# Shaping a minibinder interface with CbiX

Target, the cobalamin biosynthesis protein CbiX from unclassified Betaproteobacteria: MKEAIVLFAHGSREPGWARPFERIADALSKKLPKVQVRVAYLERMRPTLREAIDALAADGVGAIRVVPLFLGPGGHVKEDLPGLLHEHPGVNITIEPAIGEQGAVVEAIAAAIAADR

Starting minibinder, 69 residues: MSLAEVKREIRRRFGPPFFRLIMRIIGQFRDEREREENIRILRGAPSPSDAILFLVLELIYYRERRRRQ

Predicted structure:
């Protein structure tokens, strides 16, 4: 069964905003070479979450993990999650807790803030 | 837009406490050009928490590159 991960982030029109998200996507692709990895955006940038899921489903993906790249609670996926599930009944779409809820991410933020300078 | 004007805009949008935190994180990049580039990118950040996430991810990457040298 084809599997995919969608990294879901806020967008921005400033050049360079996507840089860290694309680096995460590249690192994941190397760690999971059989899993398709995409970055999708809430606004201002493409693809949107819906566009990314539509494209993956059209490519025969049967399982999609959506990973919100937010610090705050991002357990809610966008406005259209029920519609996305309805439109793709053969695709297992799961929404993971936002990365800001992961202890390792919290520790990395704390370490960056605590560093002297 | 000058770097000073960009900083004032970020400070206005996010408020002094978040601005001070952002600038403290930016100060950990030793390369002045990289610090300026990140400040300019943050002008477009949608929120203070998105700005912090961007910076921490960039700082982690920056530190990994320096270790590999």
């Amino acid at each position: 069964m084809k599997e995919a991960i969608v990294l879901f982030a806020h967008g921005s029109r400033e050049p360079g905003w996507a840089r860290p998200f694309e680096r995460i996507a590249d690192a994941l692709s190397k760690k999971l070479p059989k899993v398709q990895v995409r970055v999708a955006y809430l606004e201002r940038m493409r693809p949107t979450l819906r566009e990314a899921i539509d494209a993956l489903a059209a490519d025969g993906v049967g399982a999609i993990r959506v990973v919100p790249l937010f610090l705050g609670p991002g357990g809610h996926v966008k406005e259209d999650l029920p519609g996305l599930l309805h439109e793709h009944p053969g695709v297992n779409i799961t929404i993971e807790p936002a990365i800001g809820e992961q202890g390792a991410v919290v520790e990395a933020i704390a370490a960056a803030i605590a560093a002297d300078r | 837009m000058s770097l000073a004007e960009v900083k004032r805009e970020i400070r206005r949008r996010f408020g002094p406490p978040f601005f001070r935190l952002i600038m403290r994180i930016i100060g950990q990049f030793r390369d002045e050009r990289e610090r300026e580039e990140n400040i300019r990118i943050l002008r477009g950040a949608p929120s203070p928490s998105d700005a912090i996430l961007f910076l921490v991810l960039e700082l982690i990457y920056y530190r990994e590159r320096r270790r590999r040298q």

The site on CbiX combined hydrophobic surfaces (Trp17, Pro20, Phe21, Ile24, Leu71, Ile109, Ala112 and Ile113) with the charges of Glu14, Arg19 and Arg23. The binder met it with helices 2 to 4 and the loop before helix 4.

All structures and binding outcomes here were computed, and none was measured experimentally. Each design was made from and compared with the template, meaning the best design up to that point.

## The charged rim

Arg43His + Tyr61Gln left predicted binding essentially unchanged, and the starting design remained the template. His43 gave up the salt bridge to target Glu14, while Gln61 kept the tyrosine's contact with target Arg23 and added a hydrogen bond. The changes may have cancelled, or each may have mattered little.

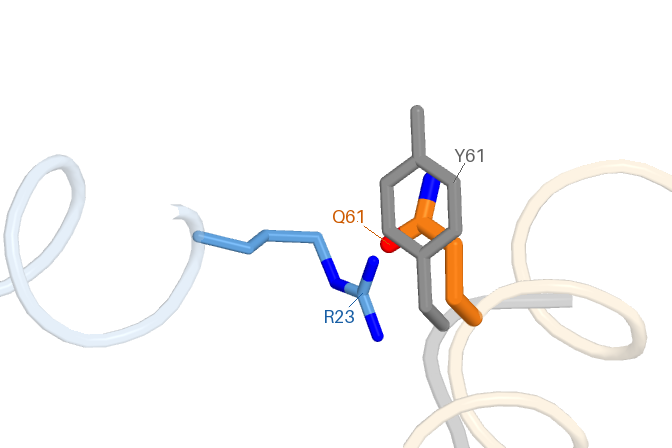
Tyr61Gln beside target Arg23, with the old side chain gray, the new one orange and the target blue. Each close-up shows one of several predicted models, with close polar atoms joined by dashes; only those that persist from model to model count as bonds in the text.

## Helix 4 along target Ala112

With Ala51Glu + Leu59Tyr, predicted binding was far weaker. Ala51 had grazed target Trp17 and Leu59 had rested on target Ala112, but the mutant could not be placed reliably. Either the new charge or the larger ring may have been hard to accommodate.

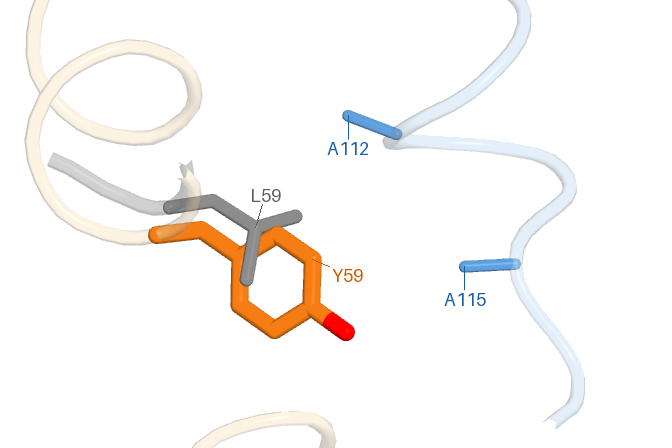
Leu59Tyr with target Ala112 and Ala115.

Arg24Phe + Val56Tyr was expected to reduce affinity sharply. Arg24 had hydrogen-bonded to the backbone of target Ile113, and Val56 had fitted against target Ile109 and Ala112. Phenylalanine cannot make that bond and tyrosine needs more room, but with no dependable binding geometry the cause stayed uncertain.

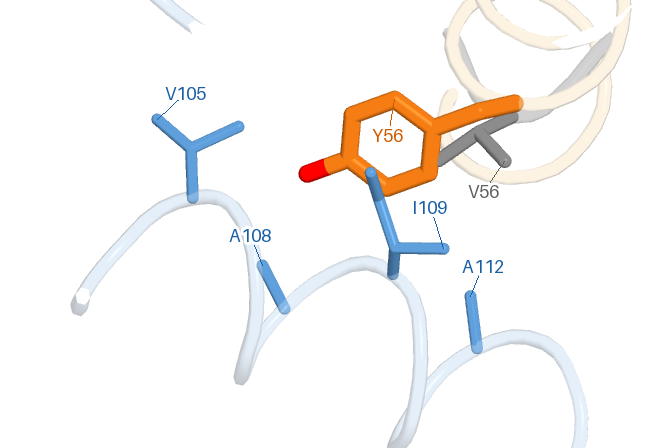
Val56Tyr among target Val105, Ala108, Ile109 and Ala112.

## Helix 3 and target Ser12

The predicted effect of Gly44Ser + Tyr61Ala was positive, and this design became the template. Ser44 preserved glycine's backbone hydrogen bond to target Ser12, and Ala61 still touched target Arg23. Elsewhere, hydrogen bonds formed from the Leu57 backbone to target Arg23 and from Arg63 to the target Ala112 backbone, while Gln28 lost its hydrogen bond and Arg43 its salt bridge. Both new residues favor helices more than the old ones, a possible explanation, though neither was tested alone.

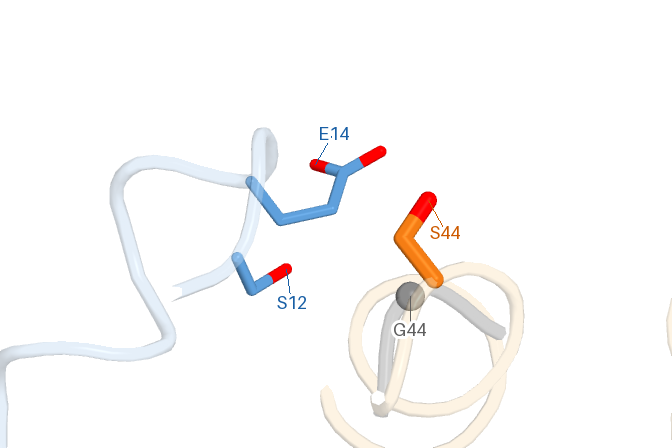
Gly44Ser near target Ser12 and Glu14.

Ile41Ser + Ser44Lys made the modelled interface deteriorate greatly. Ile41 had lain against target Glu14, Gly16 and Trp17, whereas serine only skimmed that surface. Lys44 kept the backbone bond and reached target Glu14; Arg43 regained its salt bridge, but Glu37 lost one to target Arg19. Lost packing at position 41 plausibly outweighed the gains.

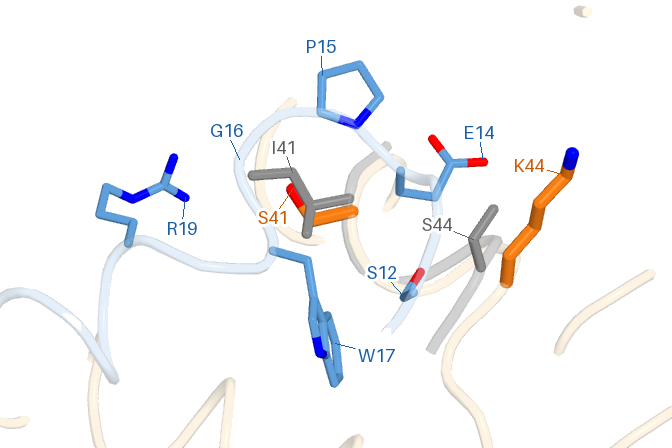
Ile41Ser + Ser44Lys with target Ser12, Glu14, Gly16 and Trp17.

## Facing the target's Trp17 helix

Glu58Phe + Arg66Trp was predicted to diminish binding severely. Glu58 had formed salt bridges with target Arg19 and Arg23; phenylalanine instead leaned on target Pro20, Arg23 and Ile24, and the binder shifted. Trp66 lost the arginine's faint contact with target Arg117. Nonpolar contact apparently could not replace charge pairing.

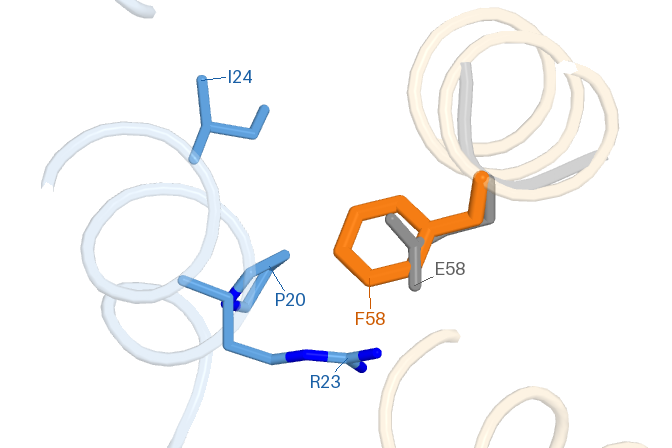
Glu58Phe with target Pro20, Arg23 and Ile24, the old binder superimposed on the new pose.

For Pro46Arg + Leu57Phe, the predicted effect was strongly negative. Arg46 stayed against target His10 and gained a salt bridge to target Glu43, but lost proline's contact with target Trp17. Phe57 covered the same hydrophobic residues as leucine, without the backbone bond to target Arg23. A loosened loop or an ill-fitting ring could have been responsible.

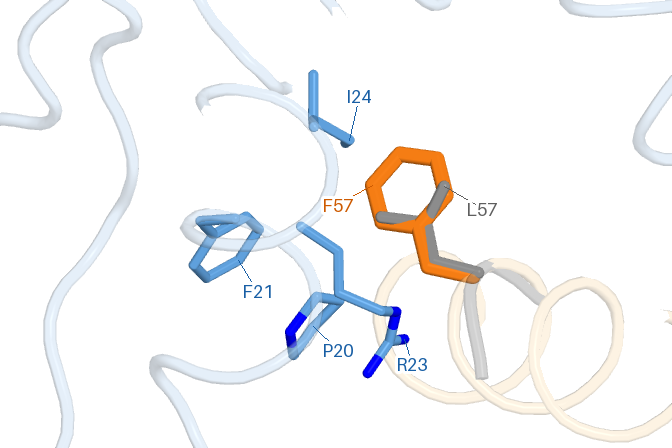
Leu57Phe against target Pro20, Phe21, Arg23 and Ile24.

Phe54Trp was expected to enhance affinity and was carried forward. Tryptophan retained the contacts with target Trp17 and Pro20, extended to target Phe21 and hydrogen-bonded to the Trp17 backbone. An indole offers both a broader ring and an NH donor, which probably suited this hydrophobic patch with an accessible carbonyl.

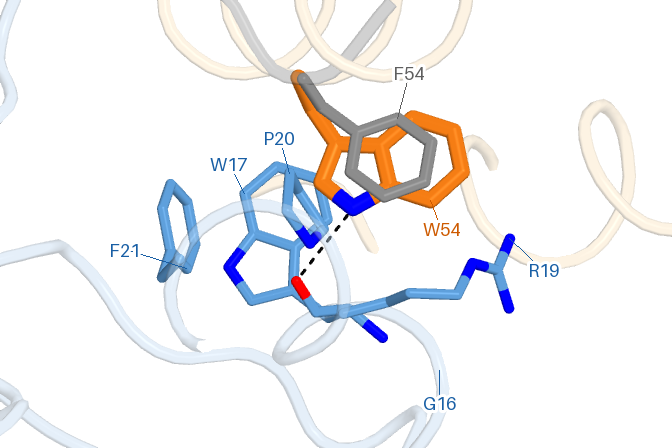
Phe54Trp beside target Trp17, Pro20 and Phe21.

## The middle of helix 4

Predicted binding was weaker with Ile60Arg. Isoleucine had sat against target Ala112, while arginine only brushed target Ala108 and Ala112. These small nonpolar residues presumably offered little to a charged side chain.

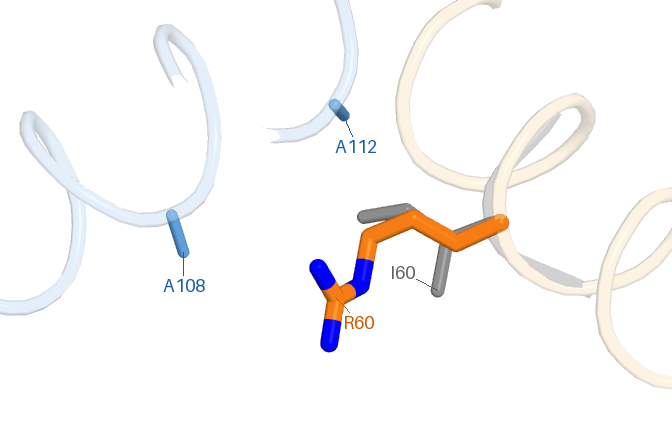
Ile60Arg near target Ala108 and Ala112.

The modelled interface deteriorated sharply with Leu53Val + Glu58Leu. Val53 kept target Leu71 but exchanged target Ile99 for Phe70. Leu58 touched target Pro20 in place of the salt bridges, and Leu57 lost contact with that proline. Losing the acid again looked costly, although the shorter valine may have contributed.

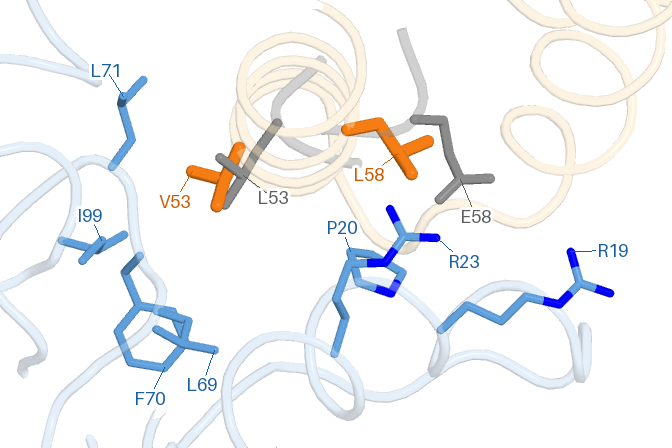
Leu53Val + Glu58Leu with target Arg19, Pro20, Arg23, Phe70, Leu71 and Ile99.

Val56Trp + Glu58Gln had a large negative predicted effect. Valine had contacted target Ile109 and Ile113; tryptophan lay across target Ala108, Ile109 and Ala112. Gln58 replaced the salt bridges with a hydrogen bond to target Arg23. Glutamine has glutamate's shape without its charge, suggesting that charge mattered, though bulk at position 56 could also explain the result.

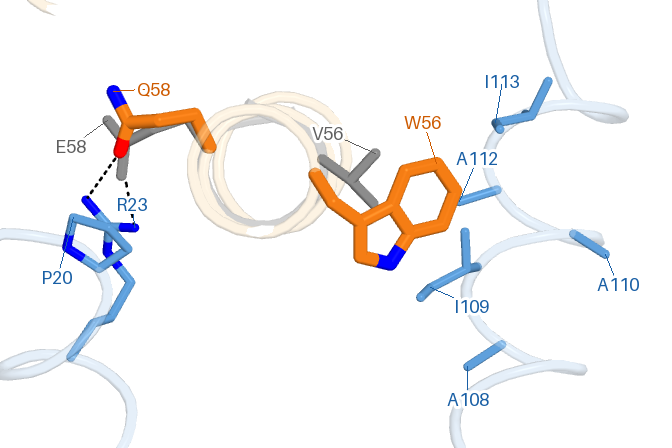
Val56Trp + Glu58Gln with target Arg23, Ala108, Ile109, Ala112 and Ile113.

Leu53Gln was expected to reduce affinity greatly. Leucine had nestled against target Leu71 and Ile99. Glutamine still touched target Leu71 and hydrogen-bonded to the target backbone at Leu69 and Leu71, while binder Ser49 lost its contact there. The new bonds probably did not repay the cost of taking an amide out of water.

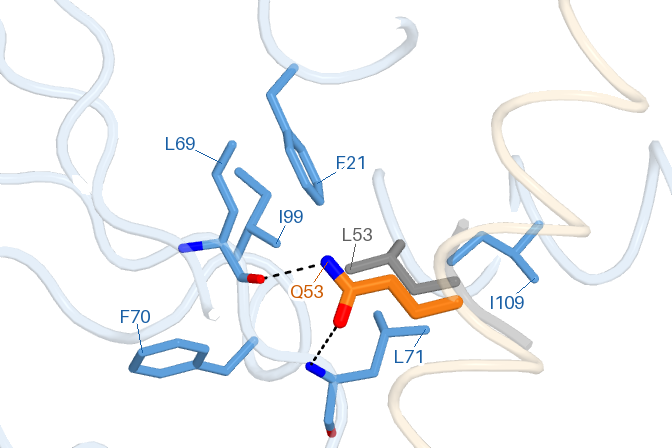
Leu53Gln among target Leu69, Phe70, Leu71 and Ile99.

## Across helices 3 and 4

Ile41Thr + Trp54Ser gave much weaker predicted binding. Both original side chains had pressed against target Trp17, and no trustworthy arrangement emerged for the mutant. The smaller polar residues likely left too little surface to hold that patch.

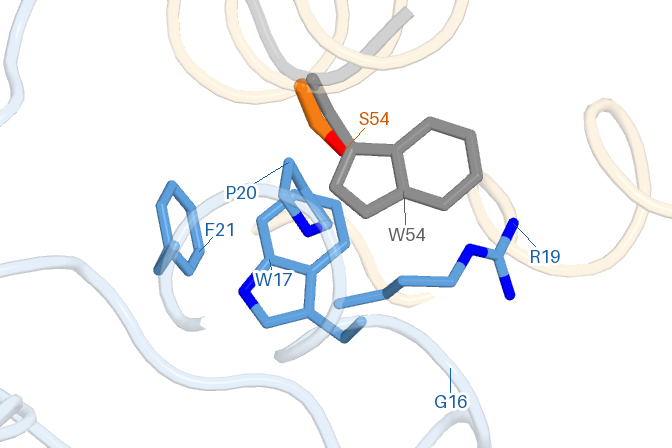
Trp54Ser with target Trp17, Pro20 and Phe21.

Leu55Ala was predicted to boost binding and joined the template. Neither residue made lasting contact with the target, so contacts did not explain the gain.

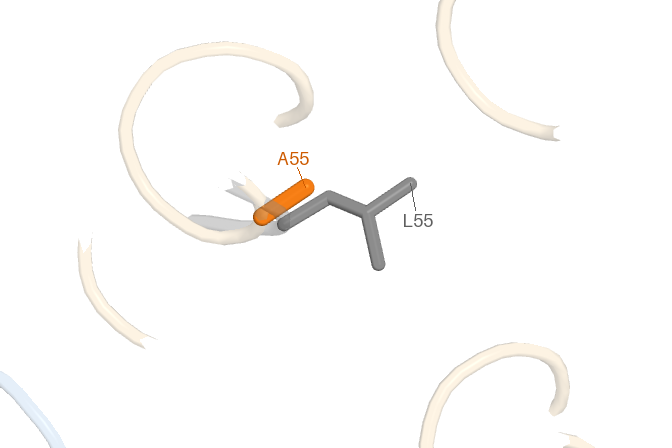
Leu55Ala, with no target residue near enough to draw.

With Asn38Arg + Arg63Gln, the modelled interface improved, and both mutations were kept. Arg63 had only marginal contacts in the template, whereas Gln63 settled on target Ala112 and hydrogen-bonded to its backbone. Arg38 replaced a hydrogen bond to target Arg19 with a nearby like charge, ordinarily a penalty. Binder Gln28, Trp54 and Val56 also gained contacts, while Leu21 left target Ile113. The gains may have outweighed the repulsion, but neither mutation could be credited separately.

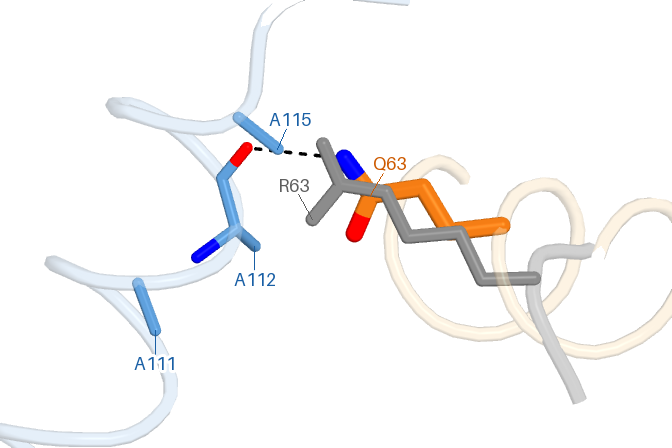
Arg63Gln beside target Ala111, Ala112 and Ala115.

The predicted effect of Ser44Asn was about neutral, so the template kept serine. Asparagine maintained the backbone bond to target Ser12 and added packing and a hydrogen bond to target Glu14. Competition from water may have left that bond worth little.

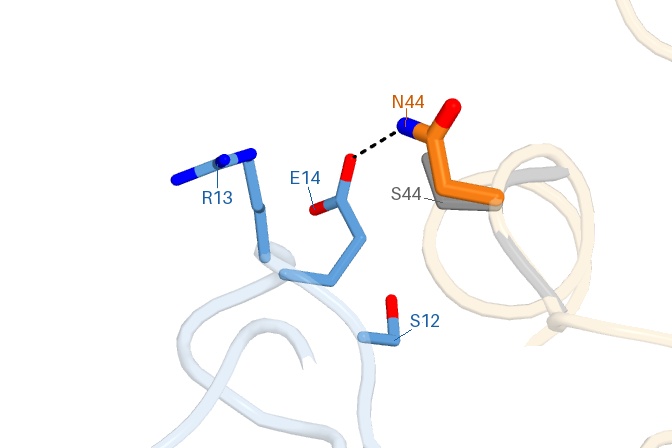
Ser44Asn near target Ser12, Arg13 and Glu14.

Ile41Trp + Leu59Val was predicted to diminish binding drastically. Ile41 had covered target Gly16 and Trp17, and Leu59 had met target Ala112; the mutant's position on the target was too uncertain to interpret. Tryptophan may have been too large, or valine too short and less suited to a helix.

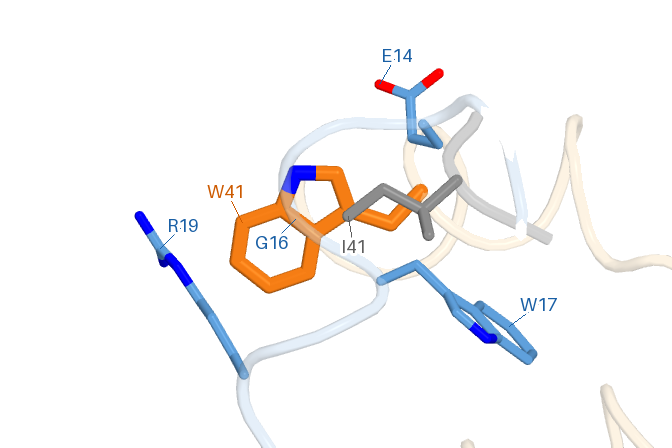
Ile41Trp with target Glu14, Gly16, Trp17 and Arg19.

## The whole interface

The best design carried Asn38Arg + Gly44Ser + Phe54Trp + Leu55Ala + Tyr61Ala + Arg63Gln. Its interface was modelled with confidence, and its predicted binding was far stronger than at the start.

Its sequence: MSLAEVKREIRRRFGPPFFRLIMRIIGQFRDEREREERIRILRSAPSPSDAILWAVLELIAYQERRRRQ

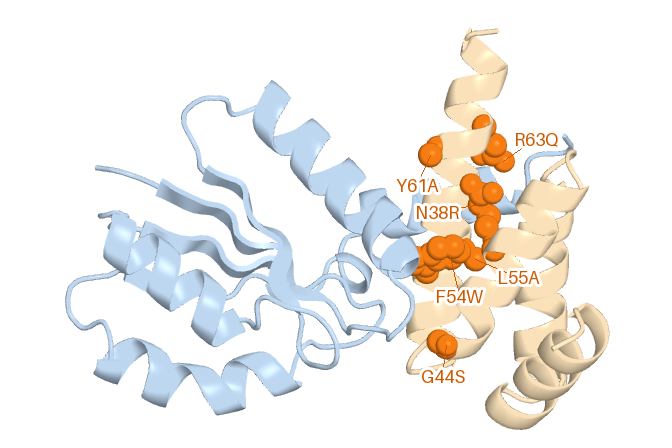
The final complex, with the target pale blue, the binder pale orange and the side chains that differ from the start as orange spheres.

The predictions favored a binder that surrounded target Trp17 with Ile41, Pro46 and Trp54, whose ring supplied both packing and a hydrogen bond. They favored aliphatic side chains along helix 4, most clearly Leu53 by target Leu71 and Ile60 by target Ala112. Paired mutations suggested the same for Val56, Leu57 and Leu59, and pointed to an acid at position 58 facing target Arg19 and Arg23. Alanine was preferred to leucine at position 55, while Ser44 with Ala61, and Arg38 with Gln63, were supported only as pairs.

The predictions argued against polar replacements at the hydrophobic contacts and, with partner mutations clouding the evidence, against neutralizing Glu58 or placing large aromatics at binder positions 41, 56, 57 and 59. Extra hydrogen bonds or salt bridges did not rescue designs that gave up central hydrophobic packing.